Side-chain swaps in a minibinder for YbeY

The target is the endoribonuclease YbeY from Actinomycetes.

Target sequence: MSVEFINETDAEVNVTAVLACARFVLERMHLHPETDVAITLISPEEMERLHLDWMDLEGPTDVMSFPMDELRPGSPGSVTGVGVLGDVAICPAVAAEQAAAQGHSLDDEVLLLLTHSLLHLMGFDHDDDAARARMFALQDELLTSFLGRPAPKATTA

Starting minibinder: EAELLRKRRALQKGFVRNWLAMMRQVEEEIKAILDKAAQTAYYQQKLAEFKAIPGEPRKIYAY

Predicted complex (target, then binder):
């Protein structure tokens, strides 16, 4: 099993959907099936510490991404070699606040944050307007395809 | 050599869980320290030791 999920919180999250979404994104971006990804749900207190320890920023945030190997998307018939993509840390309490503000479920918000984070792990960024447009368009396409319905709108920048 | 490579990969697989384990263990150890400044110094020392292990992330993102 290349995708790992651990919930360190009391939040109820659809773990089957999380794992399926992660595997779907990896497959659609043509990464090796044995690519390692770790997904961890943590409390606001733990996220606040992580955010401070690693970025020198105060307060919890909804998601943090920790890229390891420099793995980039492959192409049809040419998957990226095996490696460690990295970690995704999600704070479901913050995600729940964002989901409520946008009028969609916690589970939808978690999938949104996961998809966005996975693209960051693969080297996508939104440093400029063109890069932002490409990344969010790809994110929307991937999540729409996974859900079989229009993706929920992102709650953050 | 093989042991070092294995330790590096172990850290990279589940980086957040490894950091959580370190943070939680240090928070327990700090309970034996009465001085708050010494508690802070101890935590910062352990965090620095964790950051010195090869295999930390390349670029970190947050929202």

All structures and binding effects here are computed, and none has been tested experimentally.

Is G14H+F15N+A62V expected to keep, gain or lose binding? In the starting binder, our reference until a variant beats it, G14 grazes the target, F15 rests against target W54, F66 and M68, and A62 touches target M55. It is likely to lose binding. H14 finds no steady partner and N15 only brushes the surface, while V62 retains target M55. Losing the aromatic ring is a plausible cause, though the trial does not isolate it.

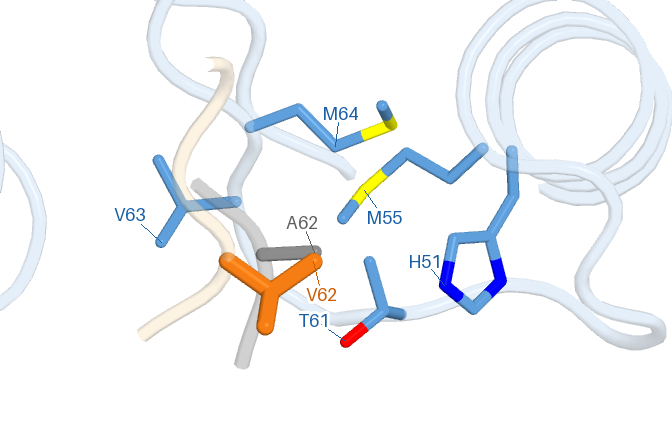
A62V near target H51, M55 and V63, with the old side chain gray, the new one orange and target residues blue. Here and below, any dashes link polar atoms that lie close in one sampled model; the discussion ignores those that don't recur across predictions.

After F15A+L47K+A62R, how well does this binder bind? Two of those positions change again, along with L47, which lies against target D53. Probably less well than before. K47 forms a salt bridge with target D53 and R62 hydrogen-bonds to target H51, but A15 keeps only a backbone bond to target D87. The new polar contacts apparently cannot replace the ring's hydrophobic packing.

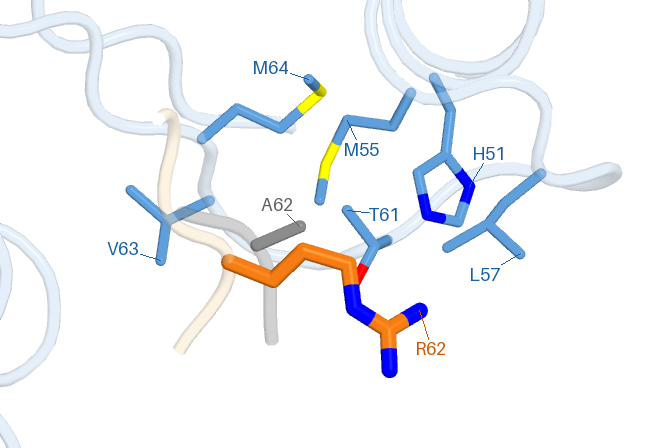
A62R beside target H51, M55 and L57.

Is F15K+R58Y+K59Y likely to gain or lose affinity? Besides F15, it replaces R58, which contacts target P67 and E70, and K59, which pairs with target D125. It is likely to lose a great deal. The variant cannot be placed reliably on the target, so its contacts are unknown. A charge in F15's hydrophobic site is one suspect.

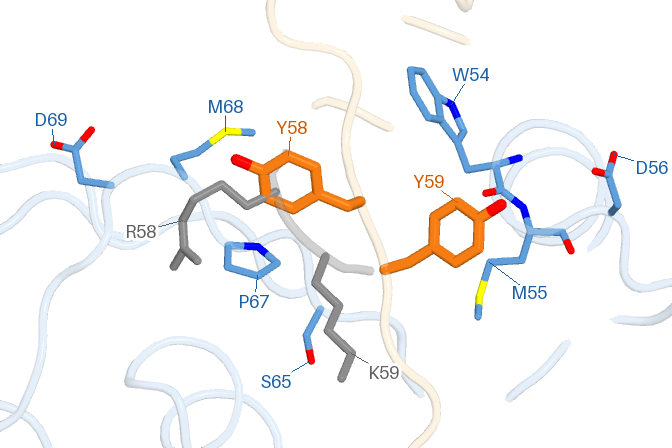
R58Y+K59Y laid onto the reference pose, near target P67, M68 and D69.

Does Q12R+K13R+W19Y help, hurt or do neither? Binder Q12 touches target M68, K13 pairs with target D36, and W19 lies against target R49, L50 and W54 while hydrogen-bonding to D53. The prediction is neutral. R12 takes over binder R9's salt bridge to target D69, R13 keeps the D36 pairing, and Y19 preserves most of tryptophan's contacts. Similar chemistry seems to do a similar job.

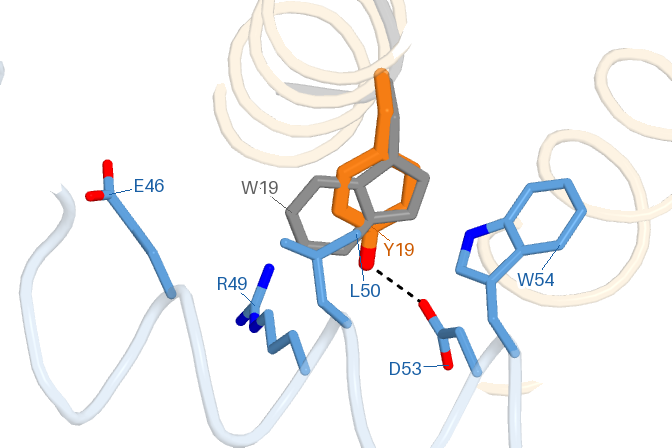
W19Y among target R49, L50, D53 and W54.

Should E56M, at a binder loop position that skims target W54 and M68, keep, gain or lose binding? It is likely to keep it. M56 makes no lasting contact, suggesting that this side chain contributes little.

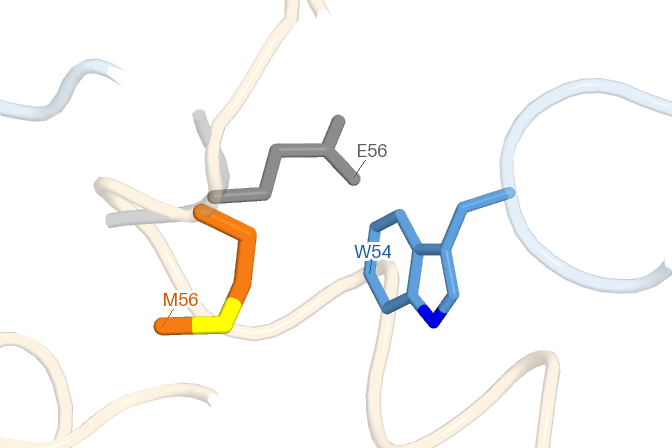
E56M near target W54.

How well does the binder bind after Q12R+W19Y+R58P? This repeats the swaps facing target M68 and W54 and replaces R58, whose backbone bonds to that of target P67. Probably about as well as before. R12 and Y19 behave much as they did earlier. Proline cannot donate a backbone hydrogen bond, but its ring sits against target P67, which may compensate.

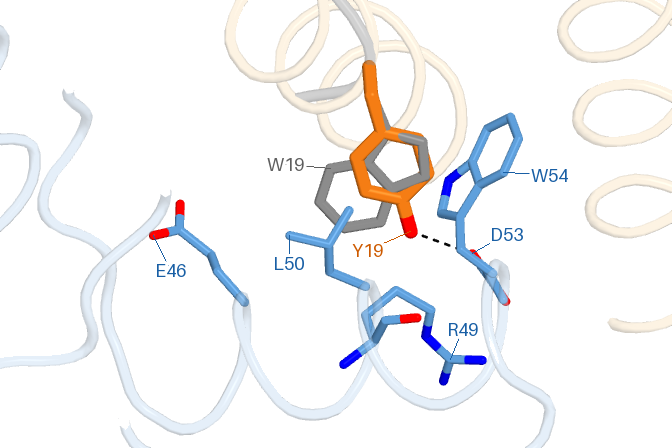
W19Y beside target R49, L50, D53 and W54.

Is affinity likely to rise or fall with K13G+G14K+Y61L? Binder K13 contacts target D36 and V84, G14 makes only glancing contact, and Y61 meets target S65, P67 and H120. Likely neither; affinity probably holds. The D36 salt bridge disappears and K14 adds little, but L61 still touches target H120 and bonds to the S65 backbone. That backbone pairing may matter more than the ring.

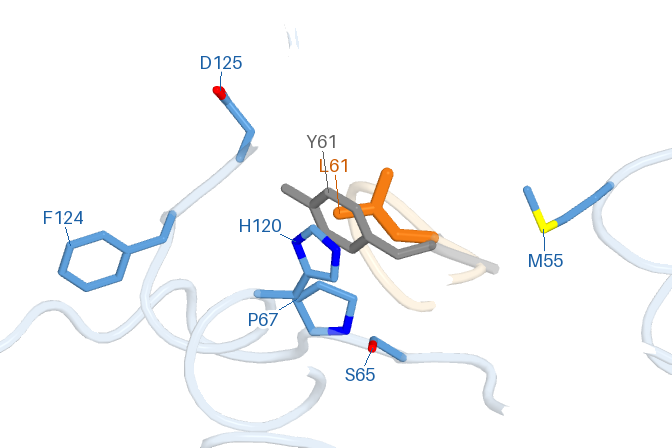
Y61L near target S65, P67 and H120.

Is Y63N helpful, harmful or neutral? The binder's terminal tyrosine sits against target V63, H116 and H120, hydrogen-bonding to both histidines. It is predicted to help, and the variant becomes the reference. N63 keeps the backbone pairing with target V63, reaches the histidines through its backbone, and adds side-chain hydrogen bonds to target T61 and D62. A compact amide seems to suit this polar site.

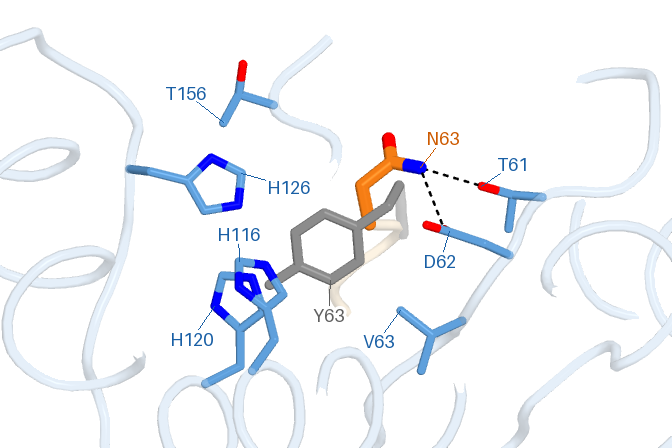
Y63N among target T61, D62, V63, H116 and H120.

Would R58P alone keep, gain or lose binding? In the new reference, R58 has a backbone bond to target P67 and a salt bridge with target E70. It is likely to keep it. P58 gives up both and simply leans on E70. Those bonds may be worth little, or a stiffer loop may offset their loss.

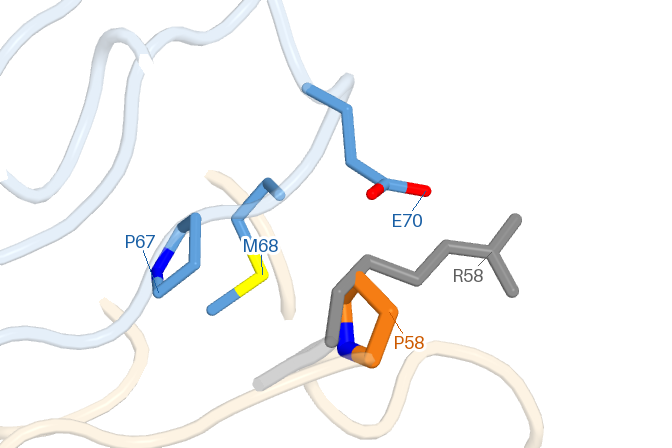
R58P beside target P67, M68 and E70.

After N63S, which replaces the amide bonded to target T61 and D62, how well does the binder bind? Probably about as well as before. S63 lacks those side-chain bonds but keeps the backbone bonds to target V63, H116 and H120. This suggests that asparagine's advantage over tyrosine comes more from its small size and backbone placement than from its amide.

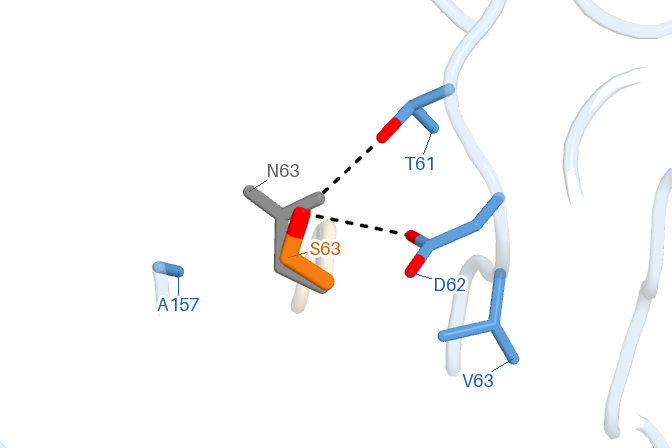
N63S near target T61, D62 and V63.

Is R17Y likely to gain or lose affinity? Binder R17 forms a salt bridge with target E4 and touches I6. A large loss is predicted. Y17 reaches target I6 and E8, but the E4 bridge is gone, as are binder K13's contacts with target D36 and V84. A neutral ring appears to be a poor substitute for a positive charge on this acidic surface.

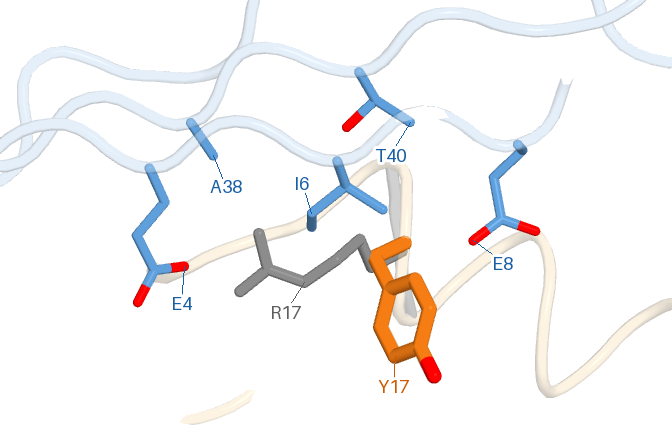
R17Y facing target E4, I6 and E8.

Does L20N help, hurt or change nothing? Binder L20 nestles against target E8 and E46. It is predicted to hurt. N20 hydrogen-bonds to E8 and still touches E46, but neighboring binder W19 loses its contact with target R49 and its hydrogen bond to D53. Leucine's nonpolar bulk may help seat this stretch of helix.

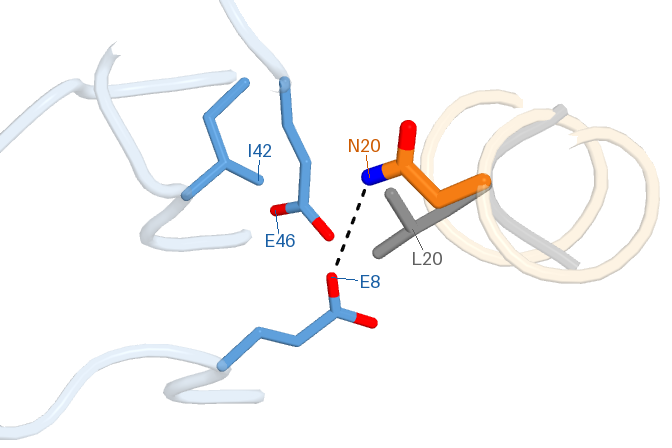
L20N near target E8, I42 and E46.

Is V16K expected to keep, gain or lose binding? Binder V16 fits among target T40, F66, D87 and A89. It is likely to lose binding by a wide margin. No dependable bound structure emerges, probably because a long, charged side chain cannot fit a snug site that suits valine.

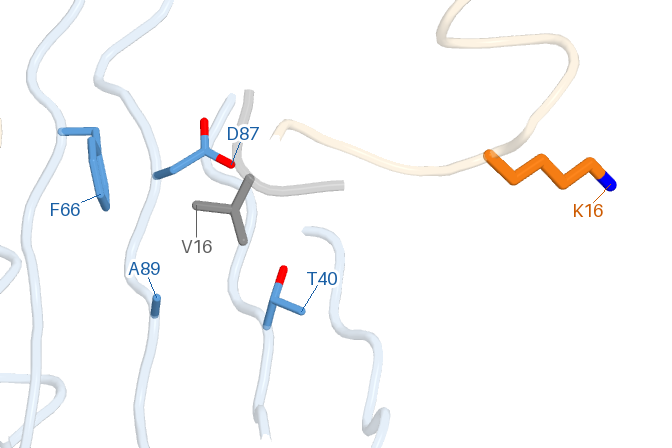
V16K laid onto the reference pose, among target T40, F66, D87 and A89.

How well does the binder bind after M23S+P57L+R58P? M23 skims target E46 and R49, P57 touches target F66, P67 and M68, and R58 engages target P67 and E70. Probably better than before, so all three swaps join Y63N in the reference. L57 contacts target W54 and M68, P58 spans target P67, M68 and E70, and S23 stays peripheral. Since R58P alone is neutral, leucine's reach to W54 is an attractive explanation, but no variant isolates it.

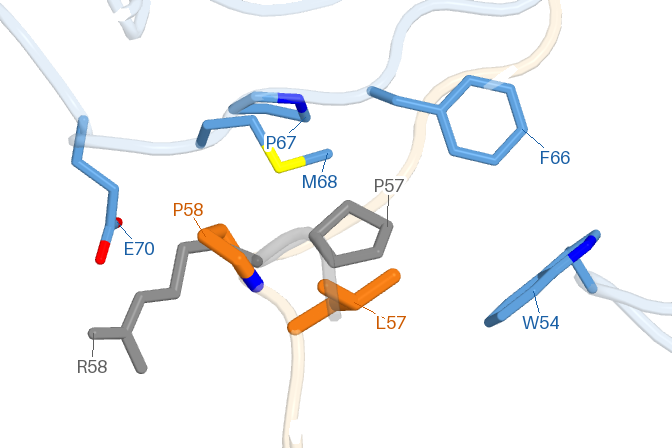
P57L+R58P beside target W54, P67, M68 and E70.

Should affinity rise or fall with L57K, which replaces the binder leucine lying against target W54 and M68? It is likely to fall. K57 only grazes W54 and leaves M68, consistent with this patch preferring a nonpolar partner.

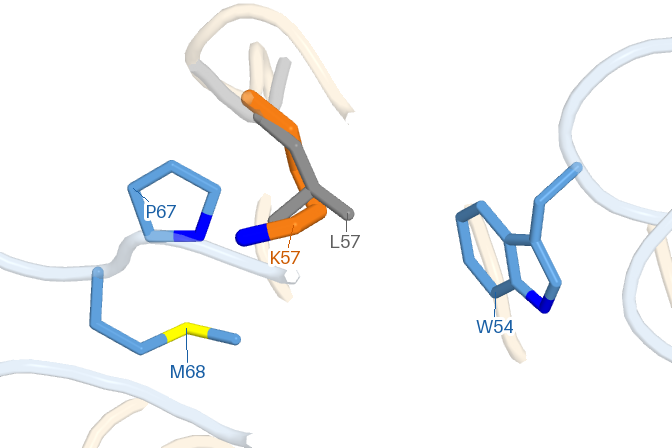
L57K near target W54, P67 and M68.

Is R9W+F15V+R17V helpful, harmful or neutral? Binder R9 and R17 pair with target D69 and E4, respectively, and F15 covers target W54, F66 and M68. It is predicted to hurt badly. W9 finds no stable contact, V15 hardly reaches the target, and V17 makes only a backbone bond to target D87. The lost salt bridges and aromatic packing may all contribute.

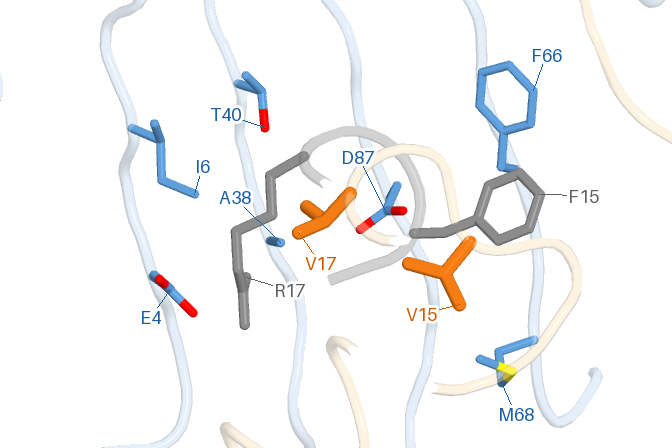
F15V+R17V near target E4, I6, F66, M68 and D87.

Will E1D+L34G+P54V keep, gain or lose binding? None of these binder positions steadily touches the target in the reference. It is likely to gain binding, and the swaps are carried forward. Binder V54 now meets target W54, while D1 and G34 remain without steady contacts. Extra cover for the tryptophan could explain the gain, although the contacts cannot show what the other swaps contribute.

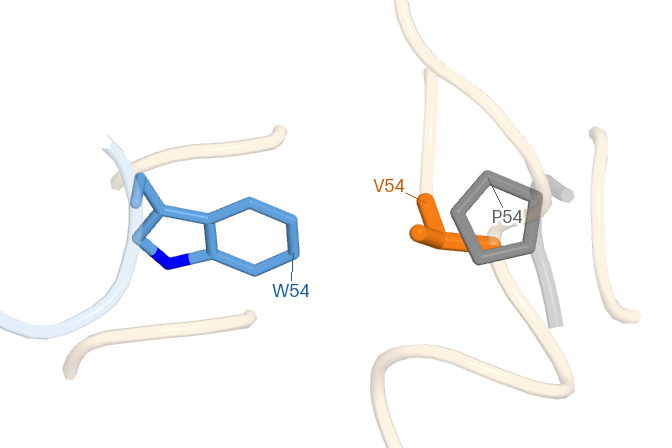
P54V beside target W54.

The best design overall carries E1D+M23S+L34G+P54V+P57L+R58P+Y63N and is predicted to bind far better than the start, with a confidently modeled interface.

Final sequence: DAELLRKRRALQKGFVRNWLAMSRQVEEEIKAIGDKAAQTAYYQQKLAEFKAIVGELPKIYAN

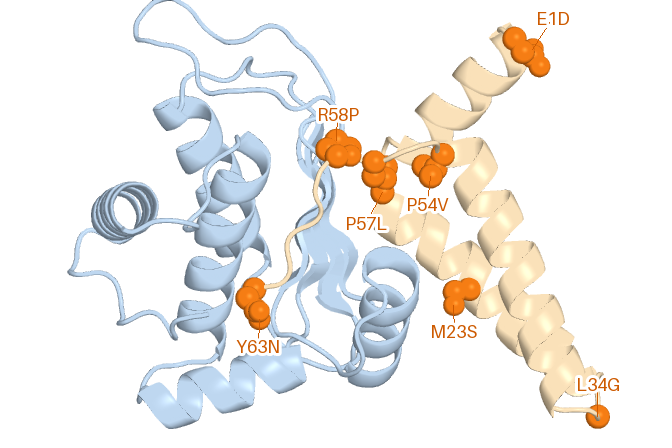
The final complex, with the target pale blue, the binder pale orange and side chains that differ from the start as orange spheres.

The predictions favor a binder that covers the hydrophobic patch around target W54, F66 and M68. On the binder, that means an aromatic ring at 15, a small nonpolar residue at 16, and tryptophan or tyrosine at 19 to combine packing with a hydrogen bond to target D53. In the best design, binder F50, V54, L57 and I60 also surround target W54.

Along the target's acidic edge, the predictions favor arginine at binder position 17 and leucine at 20, with R9, K13 and R24 supplying further salt bridges. The binder's tail pairs through its backbone with target S65 and V63, and does best ending in a small polar residue such as asparagine or serine. Binder positions 56 and 58 are more forgiving. The changes to avoid are lysine at 16 or 57, shrinking or charging F15, making L20 polar, and removing the positive charge at 17.